Biochemist: The starting design is a 75-residue minibinder against a Clostridia sporulation protein of the YlmC/YmxH family. How does it sit?

Target: MYKSSDLREKDVINISDGKRLGKVCDLEVDIKTGKVDAIVVPAPFSVGNIFSKEKDYVIPWDKIKKIGEDVILVEI

Starting binder: NSNELYLVVAIVTNMGMPFEIYFWATEKELEDILKSLKEGKPSKLRVSLDVNPGEESVKVDPEGIENFLKELRNQ

Folding the sequences together gives this model.
Amino acid sequence: MYKSSDLREKDVINISDGKRLGKVCDLEVDIKTGKVDAIVVPAPFSVGNIFSKEKDYVIPWDKIKKIGEDVILVEI
Amino acid sequence: NSNELYLVVAIVTNMGMPFEIYFWATEKELEDILKSLKEGKPSKLRVSLDVNPGEESVKVDPEGIENFLKELRNQ
């Protein structure tokens, strides 16, 4: 049994450009189907703590290429 | 009051891998989830991974939510 908290410790890497997007903060789940629809990675913190930049990465589950021990590889 | 949060656990499965998902929900949100489950409506939630496992959690299934709401209303 995996816990969703295990996902938040992993770095999300976009294989398209090699960029580290951050760590998972939220999930979008469909309780009716019992499936996770997407992972949510917050926008990077900027110097000065600009909260108006809350455009999170909402990455559909089907864009995940691999969930490793330390990383989650996505292609967006 | 109406904004009190309760610890809730859902078990979801992706690609044969079961996950326990813990999240906070109000009584109203629990009622909405229960209604969606009974009526077959989609019930999409955005849940935070900052929530840790706890001993006193409400299971997300029709019986678990019904029992919890019944207990809550009997206080």

Structural biologist: All structures and outcomes here are computed predictions, with nothing measured at the bench. The binder's first strand forms a backbone hydrogen bond with target Gly34, its second pairs with the target's N-terminus, and its third runs along target Leu27 to Val29. Each trial mutates the best binder so far, called the template.

Biochemist: With glycine in place of Glu20, does the binder become less sticky?

Structural biologist: Yes, it is predicted to be less sticky. Glu20, in the second strand, bonds through its backbone to target Tyr2 and Ser4, and the variant has no reliable placement. Glycine's flexibility may loosen that pairing.

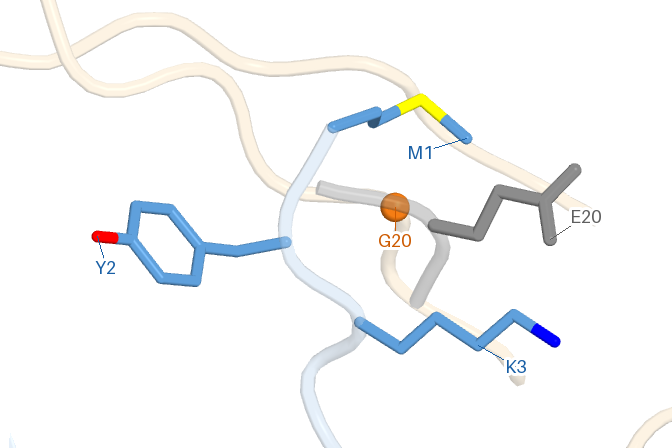
Glycine in place of Glu20 near target Met1, Tyr2 and Lys3, with old side chains gray, new ones orange and target residues blue. These views use one predicted model apiece and draw its polar contacts as dashes; a bond that most other predictions lack is treated as absent in the text.

Biochemist: Is valine in place of Ser43 a gain-of-affinity mutation?

Structural biologist: Yes, predicted affinity improves greatly, and this becomes the template. This loop position keeps its backbone bond to target Ile31, adds one to target Asp30, and now rests against Ile31. Covering that hydrophobic side chain plausibly helps.

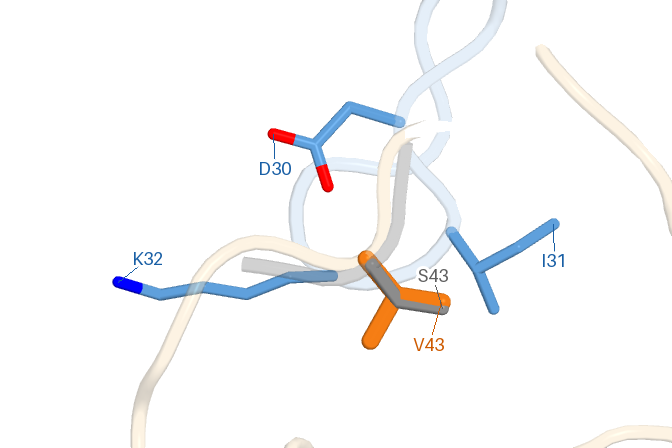
Valine in place of Ser43, beside target Asp30, Ile31 and Lys32.

Biochemist: Is threonine in place of Ile11, with aspartate in place of Leu37, a gain or a loss?

Structural biologist: A large predicted loss. First-strand Ile11 touches target Met1 and helical Leu37 touches target Lys32, but the variant finds no convincing pose. Both mutations make hydrophobic positions more polar, and either could be responsible.

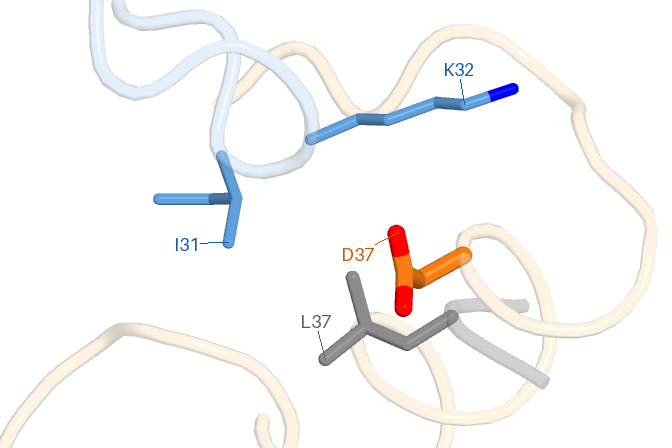
Aspartate in place of Leu37, beside target Ile31 and Lys32.

Biochemist: Should valine in place of Leu49, with glutamate in place of Asn52, go into affinity maturation?

Structural biologist: Yes, the pair boosts modelled binding and joins the template. Val49 keeps leucine's loop contacts with target Ser4, Arg8 and Val24 through Leu27. Asn52 has no steady partner, whereas Glu52 forms a salt bridge with target Arg8. This trial cannot divide the credit.

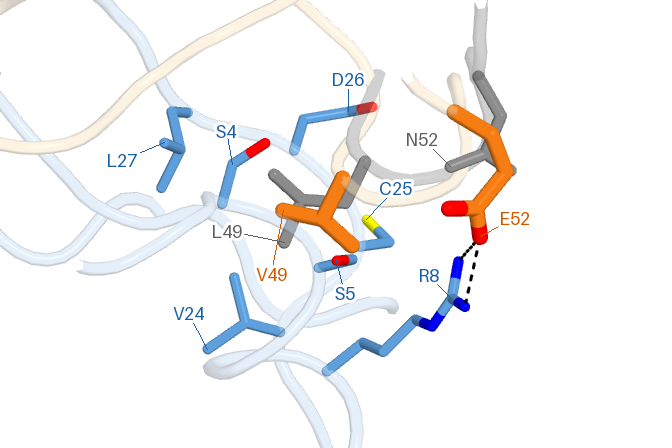
Valine in place of Leu49 and glutamate in place of Asn52, near target Arg8 and Cys25.

Biochemist: Does leucine in place of Asn14 make the binder less sticky?

Structural biologist: No, it is predicted to be stickier, and the template takes it. This first-strand position gives up a hydrogen bond to target Val36 and contact with target Trp61, settling among target Val36, Ile64 and Ile67. That greasy patch probably suits leucine better than an amide.

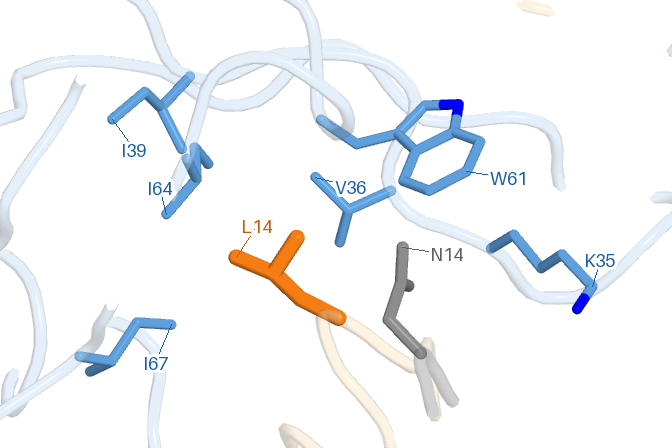
Leucine in place of Asn14, near target Val36, Trp61, Ile64 and Ile67.

Biochemist: Does putting leucine back in place of Val49 gain affinity?

Structural biologist: No, computed affinity is about unchanged, so valine stays. Leucine occupies much the same site and keeps the backbone bond to target Cys25. This suggests that Glu52 drives the earlier paired gain.

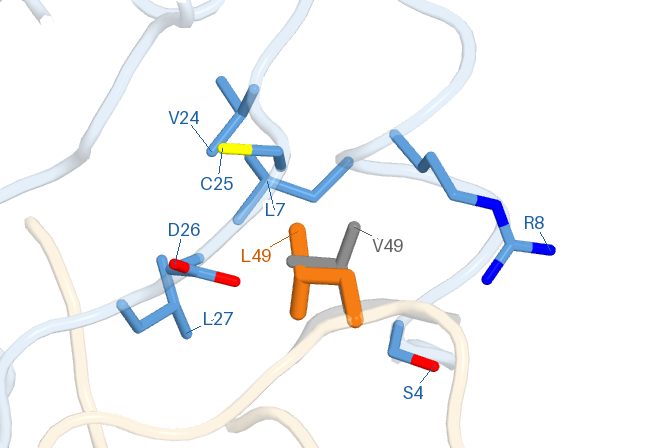
Leucine in place of Val49, near target Leu7, Arg8 and Cys25.

Biochemist: Is alanine in place of Val60 a gain or a loss?

Structural biologist: A predicted wash, so Val60 stays. This loop residue leans on target Ile31, which alanine hardly reaches, so the contact appears dispensable.

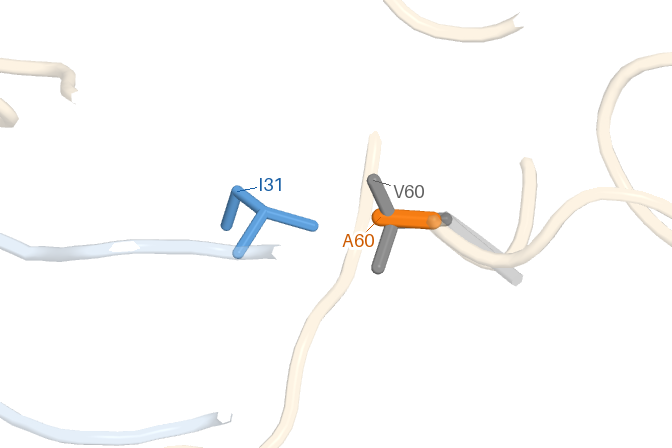
Alanine in place of Val60, near target Ile31.

Biochemist: Should glutamate in place of Thr13 go into affinity maturation?

Structural biologist: It is optional, since modelled binding seems unaffected, and the template keeps threonine. Both residues make first-strand backbone bonds to target Gly34 and Val36. Glutamate adds a salt bridge to target Lys35 without evident benefit.

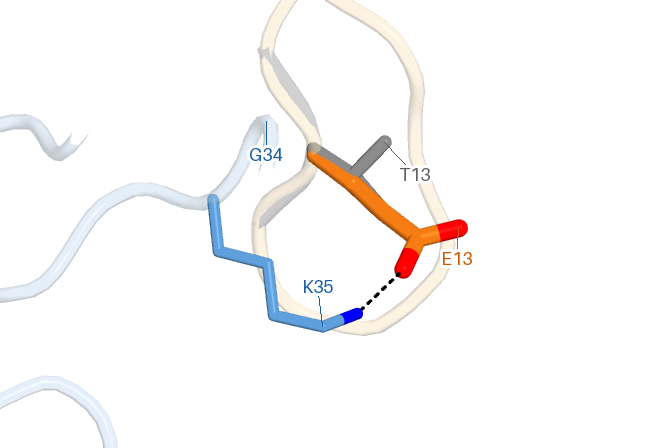
Glutamate in place of Thr13, beside target Gly34 and Lys35.

Biochemist: With tyrosine in place of Phe19, is the binder less sticky?

Structural biologist: No, about equally sticky in the prediction, and Phe19 stays. Either ring reaches from the second strand to target Tyr2 and Leu7, so the hydroxyl seems merely tolerated.

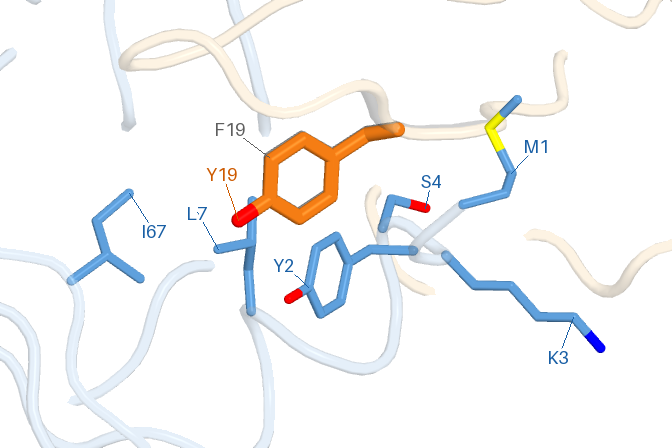
Tyrosine in place of Phe19, near target Tyr2 and Leu7.

Biochemist: Does valine in place of Met17, with aspartate in place of Leu37, raise affinity?

Structural biologist: No, predicted affinity falls sharply. Second-strand position 17 keeps target Tyr2 but loses target Ile67. Leu37 lies against target Ile31 and Lys32, while aspartate only grazes the lysine. Both trials containing Asp37 fare badly, which casts suspicion on that charge, though neither isolates it.

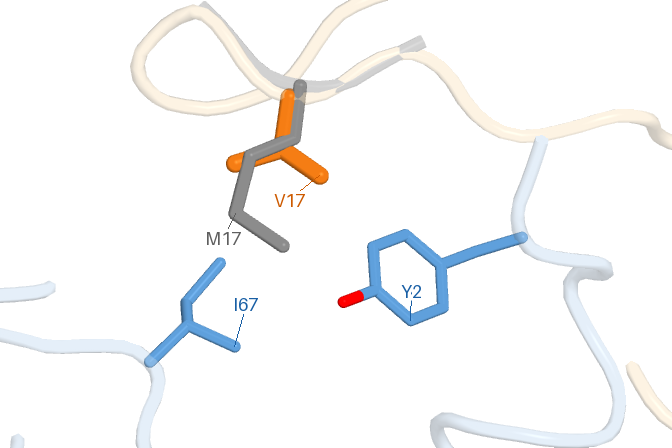
Valine in place of Met17, near target Tyr2 and Ile67.

Biochemist: Is isoleucine in place of Val47 a gain or a loss?

Structural biologist: Seemingly neither, as modelled, so valine stays. The third-strand backbone bond to target Leu27 persists, while the extra carbon brings no new contact and packing against that leucine fades.

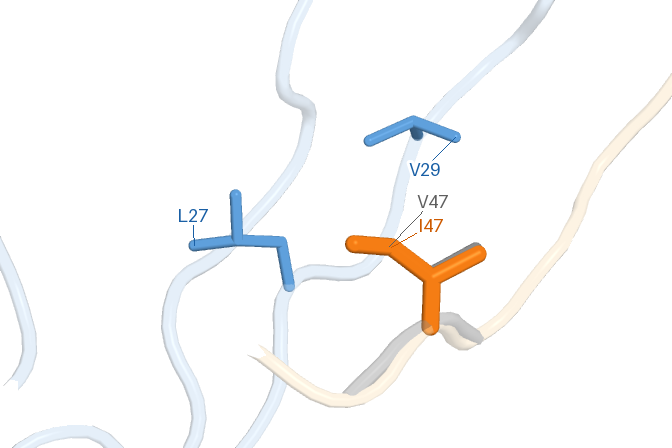
Isoleucine in place of Val47, near target Leu27 and Val29.

Biochemist: Does serine in place of Ala10 belong in affinity maturation?

Structural biologist: It is optional, with predicted binding unaffected and the template unchanged. Either small residue only brushes target Ile31 from the first strand.

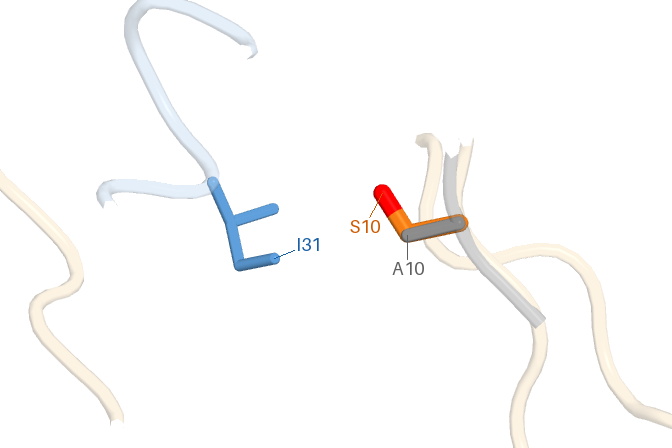
Serine in place of Ala10, near target Ile31.

Biochemist: With glutamate in place of Met15 and isoleucine in place of Val47, is the binder less sticky?

Structural biologist: No, it is expected to be about as sticky, and neither is kept. Loop position 15 still touches target Ile64 and Ile67, perhaps through glutamate's methylene groups. Ile47 here retains both its bond and its packing with target Leu27.

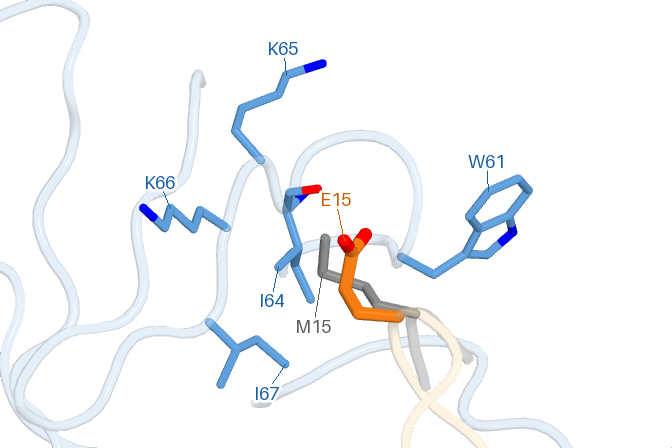
Glutamate in place of Met15, near target Ile64 and Ile67.

Biochemist: Is arginine in place of Ile21 a gain-of-affinity mutation?

Structural biologist: No, it greatly reduces predicted affinity. Second-strand Ile21 meets target Val29, and with arginine no dependable complex emerges. A long, charged side chain probably fits poorly in this nonpolar spot.

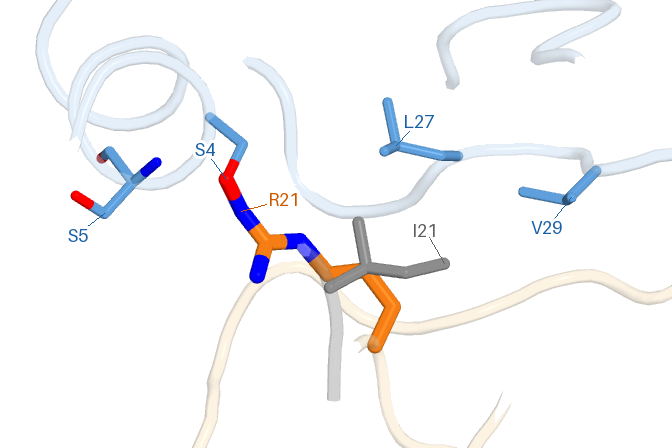
Arginine in place of Ile21, near target Leu27 and Val29.

Biochemist: Is serine in place of Glu20, with glutamine in place of Val49, a gain or a loss?

Structural biologist: A heavy computed loss. The template's backbone bonds from these positions reach target Tyr2, Ser4 and Cys25, but the variant cannot be placed with confidence, so contacts cannot show which mutation matters.

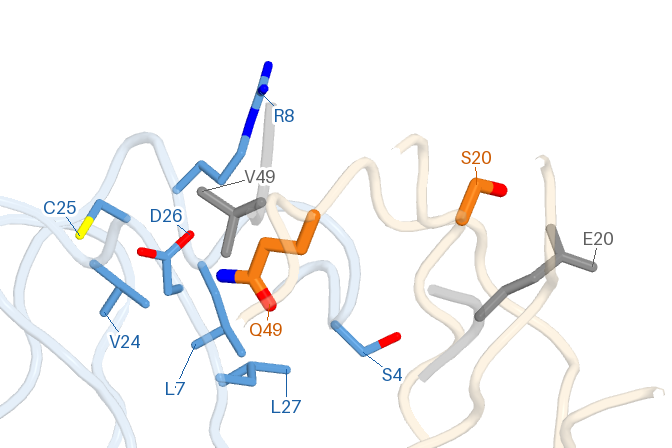
Glutamine in place of Val49 and serine in place of Glu20, near target Ser4, Arg8 and Cys25.

Biochemist: Should valine in place of Ile21 go into affinity maturation?

Structural biologist: It is optional, as predicted binding holds steady, and Ile21 stays. Valine loses target Val29 and only skims target Ser4 and Leu27. Arginine's penalty therefore probably reflects charge or bulk more than a missing contact.

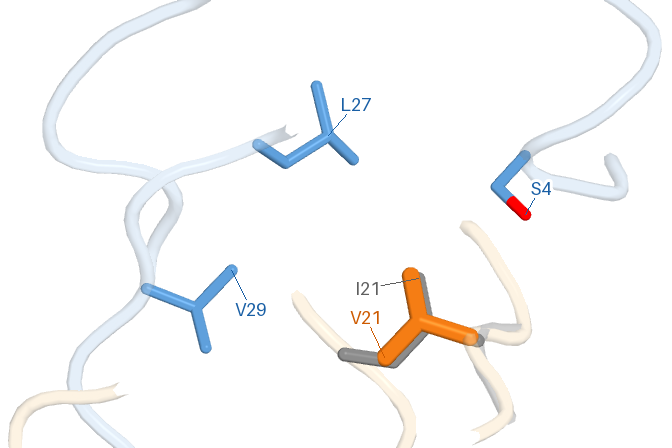
Valine in place of Ile21, near target Ser4, Leu27 and Val29.

Biochemist: Do phenylalanine in place of Leu45 and histidine in place of Arg46 make the binder less sticky?

Structural biologist: Yes, far less sticky in the prediction. In the third strand, Phe45 keeps leucine's backbone bond to target Val29 and contact with target Ile31. His46 still touches target Glu28, but loses arginine's salt bridges to target Glu28 and Asp56 and its contacts with target Asp26 and Val40. Losing positive charge beside this acidic patch is a likely cause, though phenylalanine's bulk may contribute.

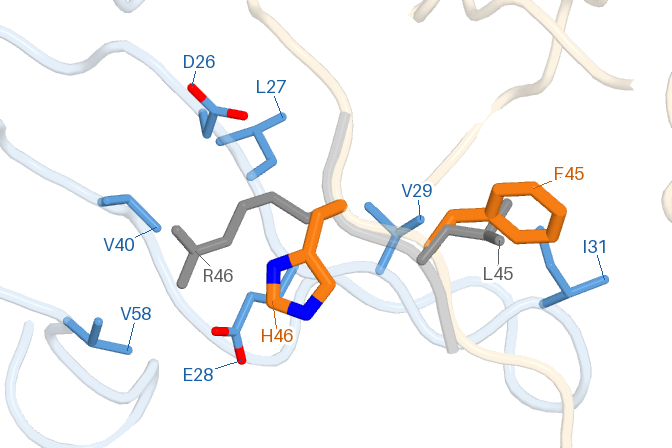
Histidine in place of Arg46 and phenylalanine in place of Leu45, near target Asp26, Glu28 and Ile31.

Biochemist: Is histidine in place of Leu45 a gain-of-affinity mutation?

Structural biologist: No, it reduces modelled affinity. The backbone bond to target Val29 survives, but binder positions 45 and 37 both lose contact with target Ile31. A polar ring probably covers that side chain less well.

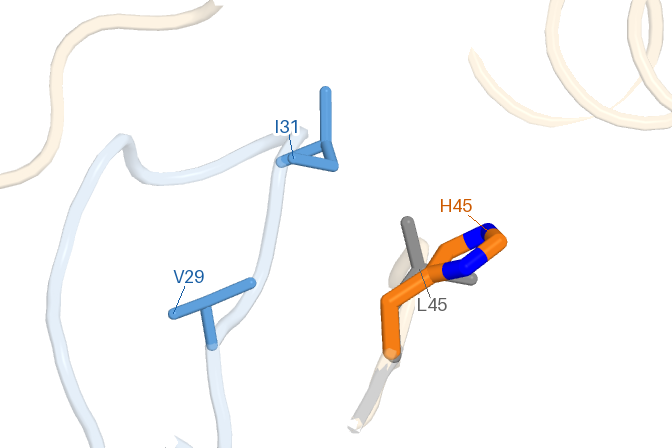
Histidine in place of Leu45, near target Val29 and Ile31.

Biochemist: Is leucine in place of Thr13, with glutamine in place of Val49, a gain or a loss?

Structural biologist: A large predicted loss. Leu13 preserves the backbone bonds to target Gly34 and Val36, while Gln49 loses target Val24, Asp26 and Leu27. Since position 13 tolerates glutamate and position 49 accepts leucine, glutamine's polarity is the likelier cause, although it is never tried alone.

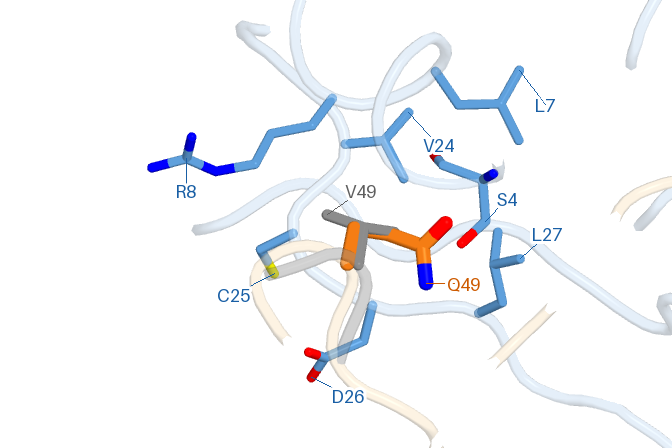
Glutamine in place of Val49, near target Val24, Asp26 and Leu27.

Biochemist: Which design comes out best?

Structural biologist: The template with Leu14, Val43, Val49 and Glu52, which is predicted to bind far better than the start, with a confidently modelled interface.

Final binder: NSNELYLVVAIVTLMGMPFEIYFWATEKELEDILKSLKEGKPVKLRVSVDVEPGEESVKVDPEGIENFLKELRNQ

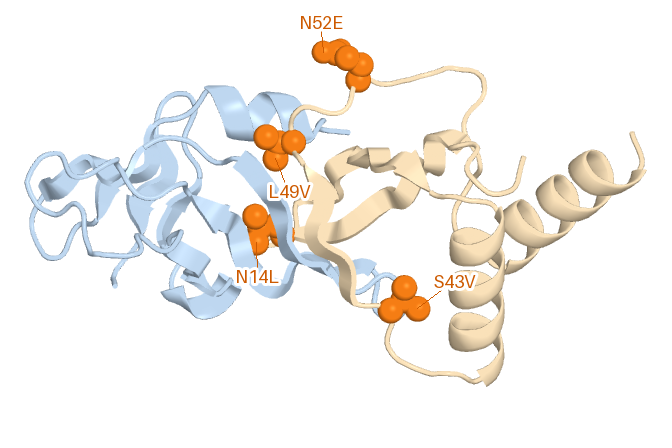
The final complex, with the target pale blue, the binder pale orange and side chains differing from the start as orange spheres.

Biochemist: What does this target want from a binder?

Structural biologist: The predictions favor backbone pairing through binder positions 13, 18, 20, 43, 45, 47 and 49, supported by nonpolar side chains. That means leucine at 14 for the target's Val36, Ile64 and Ile67 patch, valine at 43 and leucines at 37 and 45 around target Ile31, valine or leucine at 49, and isoleucine or valine at 21.

They also appear to favor complementary charges, with binder Arg46 facing target Glu28 and Asp56, and an acidic loop near target Arg8, although binder Asp50 rather than Glu52 makes that bridge in the final model. Binder positions 10, 13, 15, 19, 47 and 60 allow some variation. The predictions argue against glycine at 20, arginine at 21 and histidine at 45 and, from paired mutations only, against aspartate at 37, histidine at 46 and glutamine at 49.